# Mutating an antibody Fv against a KilAC domain

The target is a phage antirepressor KilAC domain-containing protein from Pseudomonadota.

Target sequence: FVDRYCTASGSMSFRQVAKLLKAKEPDLRLFLLENDIMYRLGGTMTPRHQHIDAGRFEVKTGTSVTSNHAFSQARFTAKGVRWIGGLWAEHISRGQVA

Starting Fv, numbered sequentially along each chain: VH: EVQLQQSGPELVKPGASVKISCKASGYDFYRYKIHWVKQSHGKSLEWVGYTNALIGSPGYNQKFKSKATLTLDNSSRTAYMELRSLTSEDSAVYYCVRQIRDTLSRLWDYWGQGTTLTVSS VL: DIKMTQSPSSMYASLGERVTITCKASQGINNYLSWFQQKPGKSPKTLIYRASNLLDGVPSRFSGSGSGQDYSLTISSLEYEDMGIYYCLQTLQYPYTFGAGTKLELK

Predicted starting complex, target first:
């Protein structure tokens, strides 16, 4: 289950990034979608390829004990967290301006 | 007011490169994406890709990934499209157009005036 | 890629006539559909976004409708200034794709 796909290398889950940024999860999710950082593939938030290539995300796989199905989960690398943090701060500081 | 002012027409030889500019004014440049569209033969429209002033990373239609390079200069509020290894098939009118950065409307509300590229041997 | 099939490719219509142009997507696009008008020598002008939302400044005789794969642009009473080429565009997913256009000419 969850422990089998966690990494000790410092990558962070979406929830952990949201907590770090003090962002509401729906707002951060919308931000990631609006700015072509992630998209939905079959309902799953998936990084766009150019951002994986830039070393901002990694995809972790595991097996759910409950469902016994393999799954994929995007995690934010240290580079990705710094990048998103800067973008989020800029987004917040600019607000909605008509 | 809101304007997207594109660079003037280009007449170039095959094999050359060209860089088309799209200067934005009258709005908060960081709130919008800039998309590029190719119009061939006065009718056929194709999406080339986009830039986003906030995140800096372009996205491409795979068809154009080896042909086009999309960049921004945030200080001059200008988007650029470079087309390389030009052939006659690249002859077209190219438009920039802004898109509101959201997931709901995806509205393209202002178009540049277009830049005509003619590739002639 | 989502294919957009636009029809008719061209049409003639009289002033005051009700005109309907259709656009069919190769899959459902959840109303992520825009309509543009292009007059000769000019850049396109956006008329409608999200299938049915009219941009400010666009005459109320224009309307959009549809859902899923099937969408329409209607001009309730054709005016001379409505001549030109009309395009649909899906914005559900990249690559964004256009219909081939409908040329609208005065009869």
């Amino acid at each position: 289950f969850v422990d089998r796909y966690c990494t000790a290398s410092g990558s962070m889950s979406f929830r952990q990034v949201a907590k770090l940024l003090k962002a509401k999860e729906p707002d951060l999710r919308l931000f990631l979608l609006e700015n072509d950082i992630m998209y939905r593939l079959g309902g799953t938030m998936t990084p766009r390829h150019q951002h994986i290539d830039a070393g901002r995300f990694e995809v972790k796989t595991g097996t759910s004990v409950t469902s016994n199905h393999a799954f994929s989960q995007a995690r934010f690398t240290a580079k990705g967290v710094r990048w998103i943090g800067g973008l989020w701060a800029e987004h917040i500081s600019r607000g909605q301006v008509a | 007011e809101v304007q997207l002012q594109q660079s003037g027409p280009e007449l170039v030889k095959p094999g050359a490169s060209v860089k088309i500019s799209c200067k934005a004014s009258g709005y908060d440049f960081y709130r919008y994406k800039i998309h590029w569209v190719k119009q061939s033969h006065g009718k056929s429209l194709e999406w080339v890709g986009y830039t986003n002033a906030l995140i800096g990373s372009p996205g491409y239609n795979q068809k154009f990934k080896s042909k086009a390079t999309l960049t921004l200069d945030n200080s001059s509020r200008t988007a650029y499209m470079e087309l390389r290894s030009l052939t006659s098939e690249d002859s077209a009118v190219y438009y920039c157009v802004r898109q509101i950065r959201d997931t709901l409307s995806r509205l393209w509300d202002y178009w540049g005036q277009g830049t005509t590229l003619t590739v002639s041997s | 890629d989502i294919k957009m099939t636009q029809s008719p490719s061209s049409m003639y219509a009289s002033l005051g006539e009700r005109v309907t142009i259709t656009c069919k997507a190769s899959q459902g696009i959840n109303n992520y559909l825009s309509w543009f008008q292009q007059k000769p020598g000019k850049s396109p002008k956006t008329l409608i976004y999200r299938a049915s939302n009219l941009l400010d400044g666009v005459p109320s005789r224009f309307s959009g409708s549809g859902s899923g794969q099937d969408y329409s642009l209607t001009i309730s009473s054709l005016e001379y200034e409505d001549m030109g080429i009309y395009y649909c565009l899906q914005t559900l997913q990249y690559p964004y794709t256009f219909g081939a256009g409908t040329k609208l000419e005065l009869k």

Every structure and every effect on binding here is a model's prediction, not a measurement.

## Heavy CDR1 and CDR3

The first trial is heavy Lys33His. The lysine, in CDR1, forms a salt bridge with target Asp36 and a hydrogen bond to the backbone of target Glu34. The mutant comes out behind the starting design in the prediction. The model cannot place it reliably, but histidine is shorter and mostly neutral, so it is probably a poor partner for the aspartate.

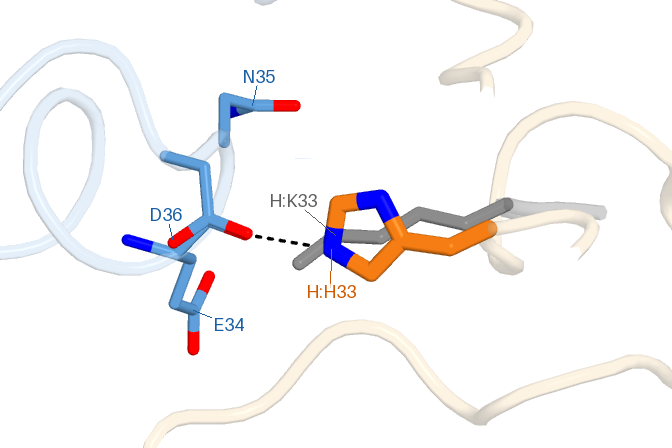
Heavy Lys33His beside target Glu34, Asn35 and Asp36, with the old side chain gray, the new one orange and target residues blue. Only one of the repeated predictions is pictured each time, with dashes for its possible hydrogen bonds; some don't hold up in repeat predictions, and the text doesn't count them.

Heavy Asp102Tyr changes a CDR3 residue that only grazes target Glu34. Predicted binding is about the same, so the starting design remains the running best. The tyrosine lies against target Leu30, Phe31 and His91, and heavy Arg106 gains a salt bridge to target Glu34. Other contacts disappear, including the hydrogen bond from heavy Tyr50 to target Gln50, so gains and losses may cancel.

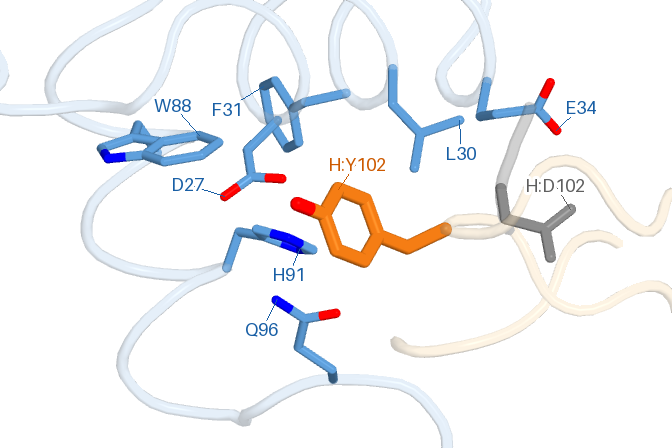
Heavy Asp102Tyr near target Leu30, Phe31, Glu34 and His91, with the old binder laid onto the new pose.

Next door, heavy Arg101Tyr replaces an arginine that rests against target Glu34 and Asn35 and hydrogen-bonds to the latter. This is predicted to impair binding. No dependable pose emerges, though a rigid, neutral ring plausibly cannot reproduce what a flexible, positive hydrogen-bond donor does beside an acidic residue.

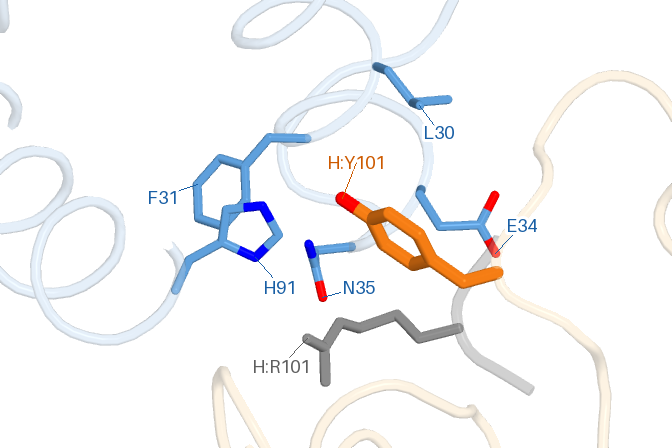
Heavy Arg101Tyr with target Phe31, Glu34 and Asn35.

Heavy Tyr30Phe removes the hydroxyl from a CDR1 ring that leans on target Arg94. The result is level with the running best, and tyrosine stays. Phenylalanine makes the same contact, suggesting that the hydroxyl contributes little.

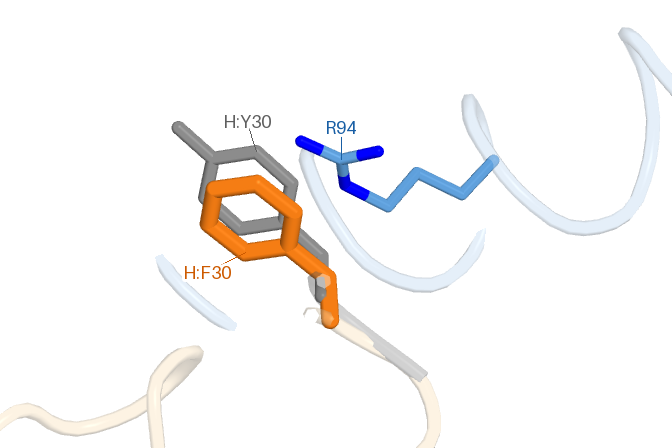
Heavy Tyr30Phe next to target Arg94.

Heavy Arg101Gly removes the side chain that meets target Glu34 and Asn35. By the model, this variant is far less likely to bind, and its placement is uncertain. Like tyrosine, glycine lacks the guanidinium group that bonded to target Asn35. It also gives up all side-chain packing and may loosen the loop, which could explain the larger penalty.

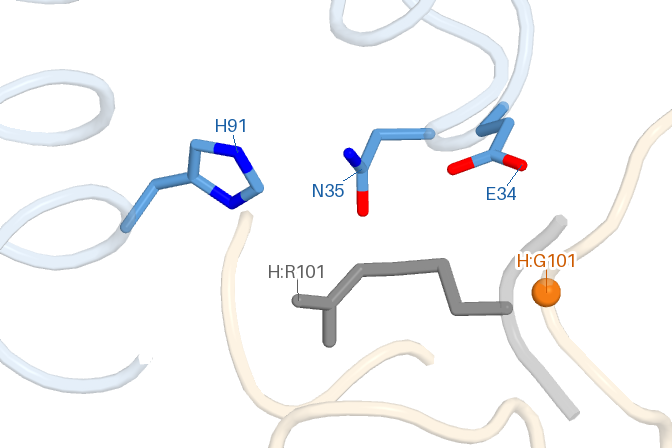
Heavy Arg101Gly with target Glu34, Asn35 and His91.

## Heavy CDR2 and the surroundings of target Asp36

Heavy Ser57His and Pro58Arg are tried together. The serine hydrogen-bonds to target Arg56, while the proline just brushes target Gln50. The pair comes out far behind in the prediction, with no trustworthy structure. Larger side chains and added positive charge near target Arg56 may be unwelcome, but neither mutation can be singled out.

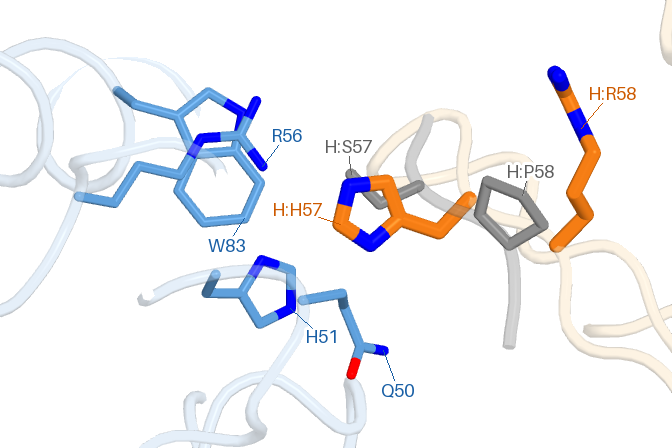
Heavy Ser57His and Pro58Arg near target Gln50, His51, Arg56 and Trp83.

Light Tyr94Lys alters the light chain's foothold, a CDR3 tyrosine that hydrogen-bonds to target Asp36 and lies against both that residue and target Arg48. The mutation is predicted to impair binding, and the model does not settle on a pose. Lysine might in principle pair with the aspartate, but it sacrifices the ring's flat surface and could be repelled by the arginine.

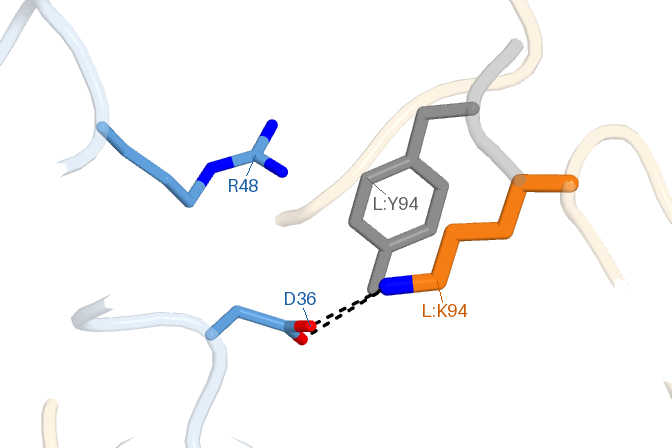
Light Tyr94Lys beside target Asp36 and Arg48.

Another trial combines heavy Lys33Arg with heavy Ile55Leu. The lysine holds target Asp36 and the backbone of target Glu34, and the isoleucine sits against target Asn35, Ile37 and Leu87. The double mutant is much less likely to bind, by the model. Without a reliable pose or separate trials, the cause stays open. Both swaps preserve chemical class, which suggests that shape matters in at least one of these places.

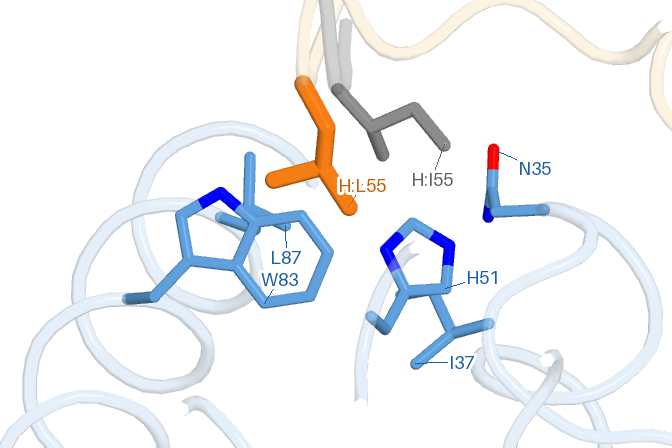
Heavy Ile55Leu near target Asn35, Ile37 and Leu87, with the variant laid onto the earlier design's pose.

Heavy Ser57Asp puts an acid where serine hydrogen-bonds to target Arg56. The prediction hardly moves, and the starting design is still the running best. The aspartate forms a salt bridge with that arginine, and heavy Ile55 picks up target Trp83. The cost of stripping water from the charges may offset what their pairing gains.

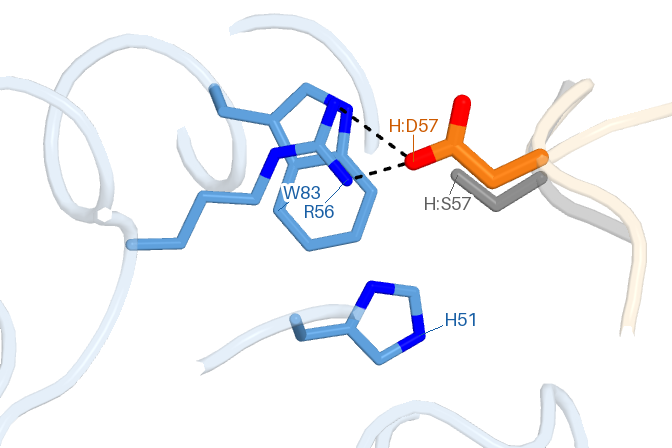
Heavy Ser57Asp with target His51, Arg56 and Trp83.

## Along the target helix from Trp83 to Arg94

Heavy Leu54Phe enlarges a CDR2 residue that touches target Phe31 and Glu90. It comes out ahead in the prediction and becomes the running best. The ring keeps those partners and adds target Leu87 and His91. Heavy Lys33 and Arg101 lose their contacts with target Glu34, but broader coverage of this partly aromatic patch between helices seems to outweigh that.

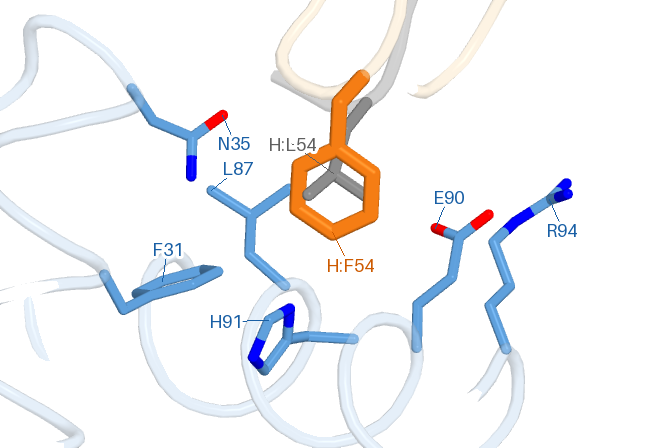
Heavy Leu54Phe among target Phe31, Leu87, Glu90 and His91.

From there, heavy Phe54Lys exchanges the ring lying on target Phe31, Leu87, Glu90 and His91 for a charged chain. This is predicted to impair binding severely, so phenylalanine stays. The model offers no firm pose. Despite the nearby glutamate, the site probably favors a broad nonpolar surface and penalizes a partly buried charge.

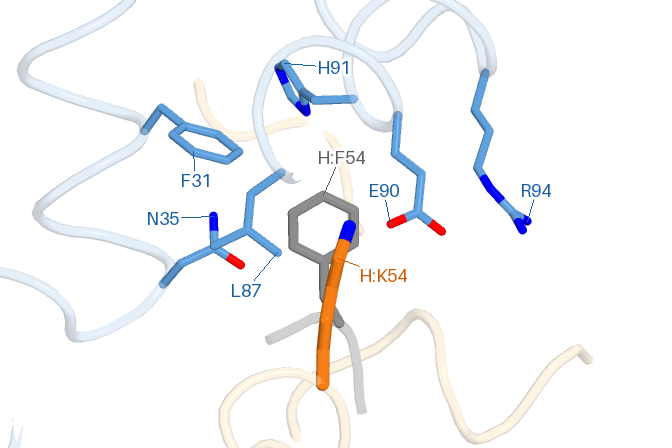
Heavy Phe54Lys among target Phe31, Leu87, Glu90 and His91.

Heavy Ile55Thr shrinks the neighboring residue, which contacts target Asn35, Ile37 and Leu87. The model finds this variant more likely to bind, and Thr55 joins Phe54 in the heavy chain of the running best. Threonine keeps target Asn35 and Leu87 and trades Ile37 for Trp83. It is beta-branched like isoleucine but smaller and more polar, which may suit a spot bordered by an amide, although no new hydrogen bond appears.

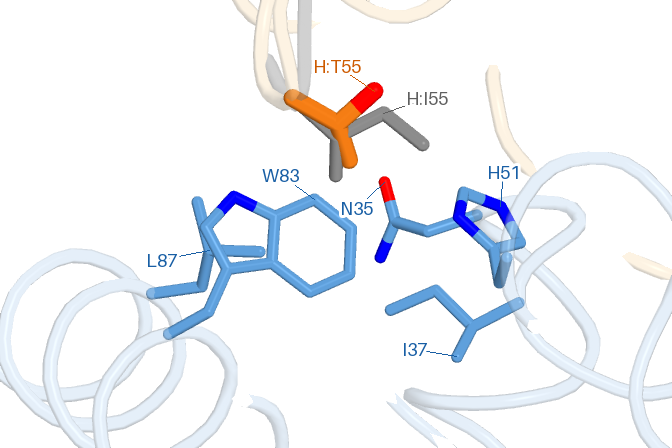
Heavy Ile55Thr with target Asn35, Ile37, Trp83 and Leu87.

Heavy Tyr30Lys and Pro58Ala come as a pair. The tyrosine rests on target Arg94, and the proline makes only glancing contact with target Gln50. Together they are predicted to improve binding, and both are carried forward. The lysine still lies along target Arg94 and adds a salt bridge to target Glu90, while the alanine makes a backbone hydrogen bond to target Gln50. Replacing proline frees a backbone NH and relaxes the local geometry, which may allow that bond. Either mutation, or both, could account for the gain.

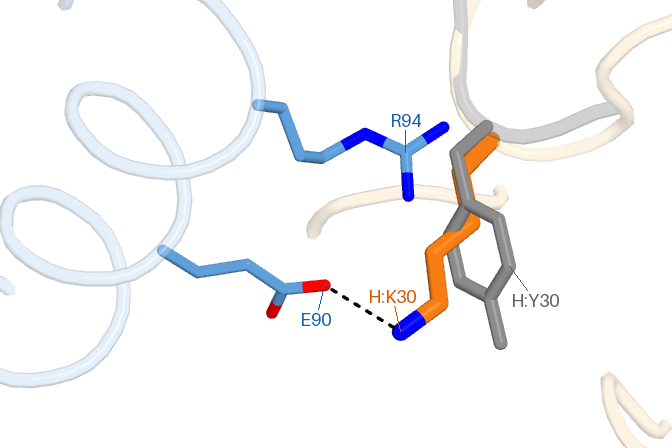
Heavy Tyr30Lys beside target Glu90 and Arg94.

## Around the target helix from Leu30 to Asn35

Heavy Ala58Tyr is next, together with heavy Thr103Tyr. The alanine has its backbone bond to target Gln50, and the CDR3 threonine nestles against target Leu30, Leu33 and Glu34. This variant falls far behind the running best in the prediction. Both tyrosines retain the old contacts, and some new ones appear, including a hydrogen bond from heavy Ser57 to target His51, while heavy Tyr50 loses its bond to target Gln50. Crowding is possible, but the contacts neither explain so large a drop nor show which mutation causes it.

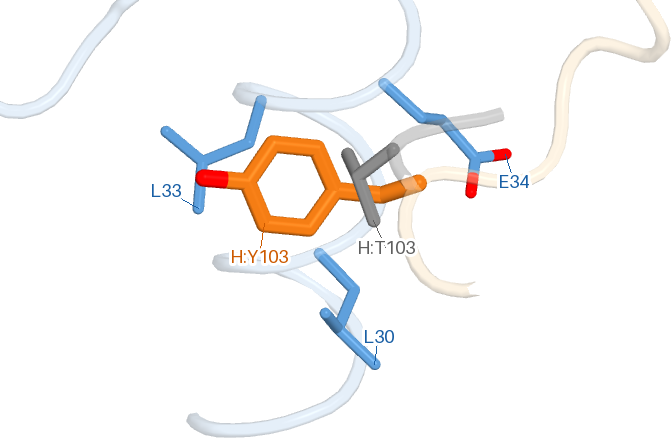
Heavy Thr103Tyr against target Leu30, Leu33 and Glu34.

Heavy Thr103Ile changes only the threonine on target Leu30, Leu33 and Glu34. By the model, the mutant is less likely to bind. Isoleucine touches the same residues, but like charges now sit close together elsewhere: heavy Asp102 by target Glu34, and heavy Lys30 by target Arg94. A larger side chain may nudge the interface out of position, which would also fit the tyrosine result.

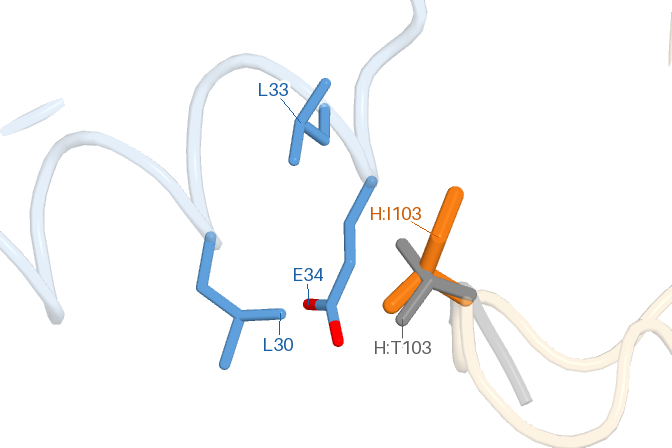
Heavy Thr103Ile against target Leu30, Leu33 and Glu34.

Heavy Phe54Met replaces a ring that, in the running best, spans target Phe31, Leu87, Glu90, His91 and Arg94. The prediction puts it far behind. Methionine keeps target Phe31 and His91 and reaches Asn35, but lets go of the rest. Heavy Thr55 also leaves target Leu87, and heavy Tyr50 and Ala58 lose their hydrogen bonds to target Gln50. Taken with leucine and lysine, this suggests that a rigid aromatic ring seats the whole loop better than an aliphatic chain does.

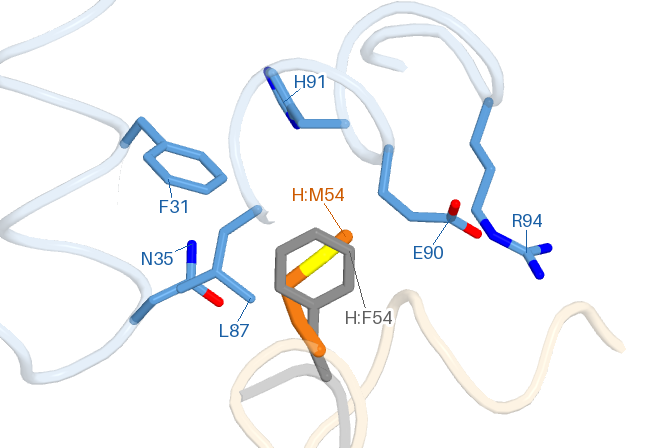
Heavy Phe54Met among target Phe31, Asn35, Leu87, Glu90, His91 and Arg94.

## Light CDR1 and CDR2

Light Asn30Ser changes a CDR1 residue with no lasting contact to the target. Predicted binding is essentially unchanged, and the mutation is not kept. Serine does not engage the target either, which probably explains the tie.

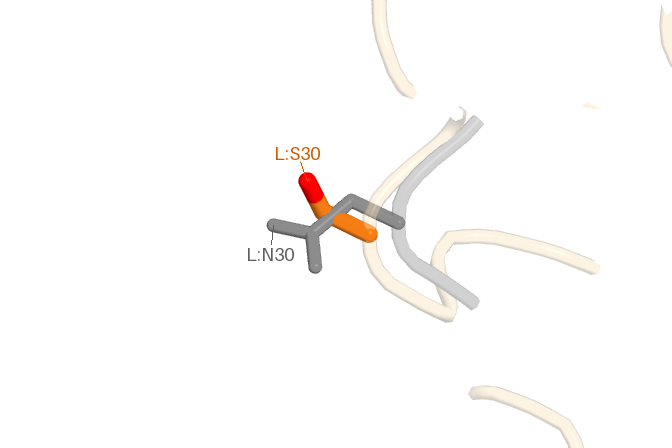
Light Asn30Ser, with no target residue near enough to draw.

Light Asn53Lys adds a positive charge in CDR2, where the asparagine has no consistent target partner. The variant is about as likely to bind as the running best, by the model, so asparagine stays. The lysine also finds no partner and is presumably too distant for its charge to matter.

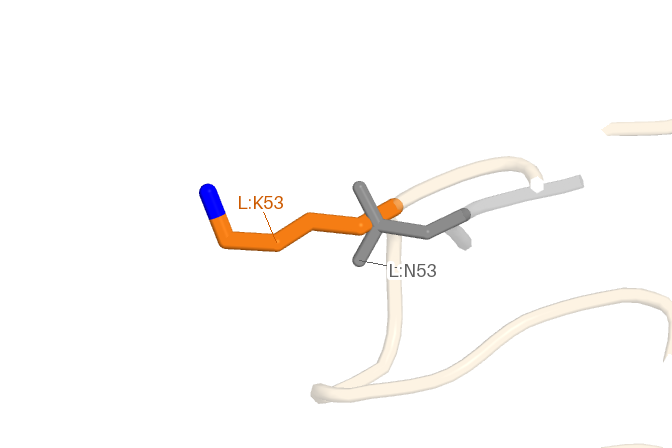
Light Asn53Lys, with no target residue within drawing range.

## The whole interface

The overall best design carries heavy Tyr30Lys, Leu54Phe, Ile55Thr and Pro58Ala, with the light chain unchanged. It comes out far ahead of the start in the prediction, and the model is confident in its interface.

Final sequence: VH: EVQLQQSGPELVKPGASVKISCKASGYDFKRYKIHWVKQSHGKSLEWVGYTNAFTGSAGYNQKFKSKATLTLDNSSRTAYMELRSLTSEDSAVYYCVRQIRDTLSRLWDYWGQGTTLTVSS VL: DIKMTQSPSSMYASLGERVTITCKASQGINNYLSWFQQKPGKSPKTLIYRASNLLDGVPSRFSGSGSGQDYSLTISSLEYEDMGIYYCLQTLQYPYTFGAGTKLELK

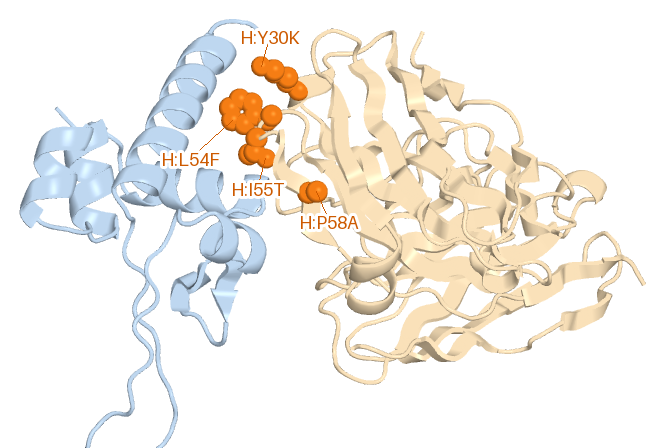
The whole final complex, with the target pale blue, the binder pale orange and side chains that differ from the start as orange spheres.

The predictions favor an aromatic ring at heavy 54, covering target Phe31 and the helix face from Leu87 to Arg94, with a small, polar threonine beside it at heavy 55. They also favor heavy Lys30 and Ala58, tested only together, which supply a salt bridge to target Glu90 and a backbone bond to target Gln50. Heavy Asp28, never mutated, pairs with target Arg94 in the final model.

Around target Asn35 and Asp36, the predictions prefer the original polar partners. Heavy Arg101 bonds to the asparagine, while heavy Lys33 and light Tyr94 hold the aspartate, supported by the untested heavy Asn52 and Tyr50. A compact threonine at heavy 103 suits target Leu30, Leu33 and Glu34.

The predictions argue against a flexible or charged chain at heavy 54, extra bulk at heavy 103 and the replacements tried for those polar partners. Large residues at heavy 58 are suspect too, though they appear only in double mutants. An added salt bridge at heavy 57 brings no predicted gain, nor do the light-chain mutations away from the contact surface.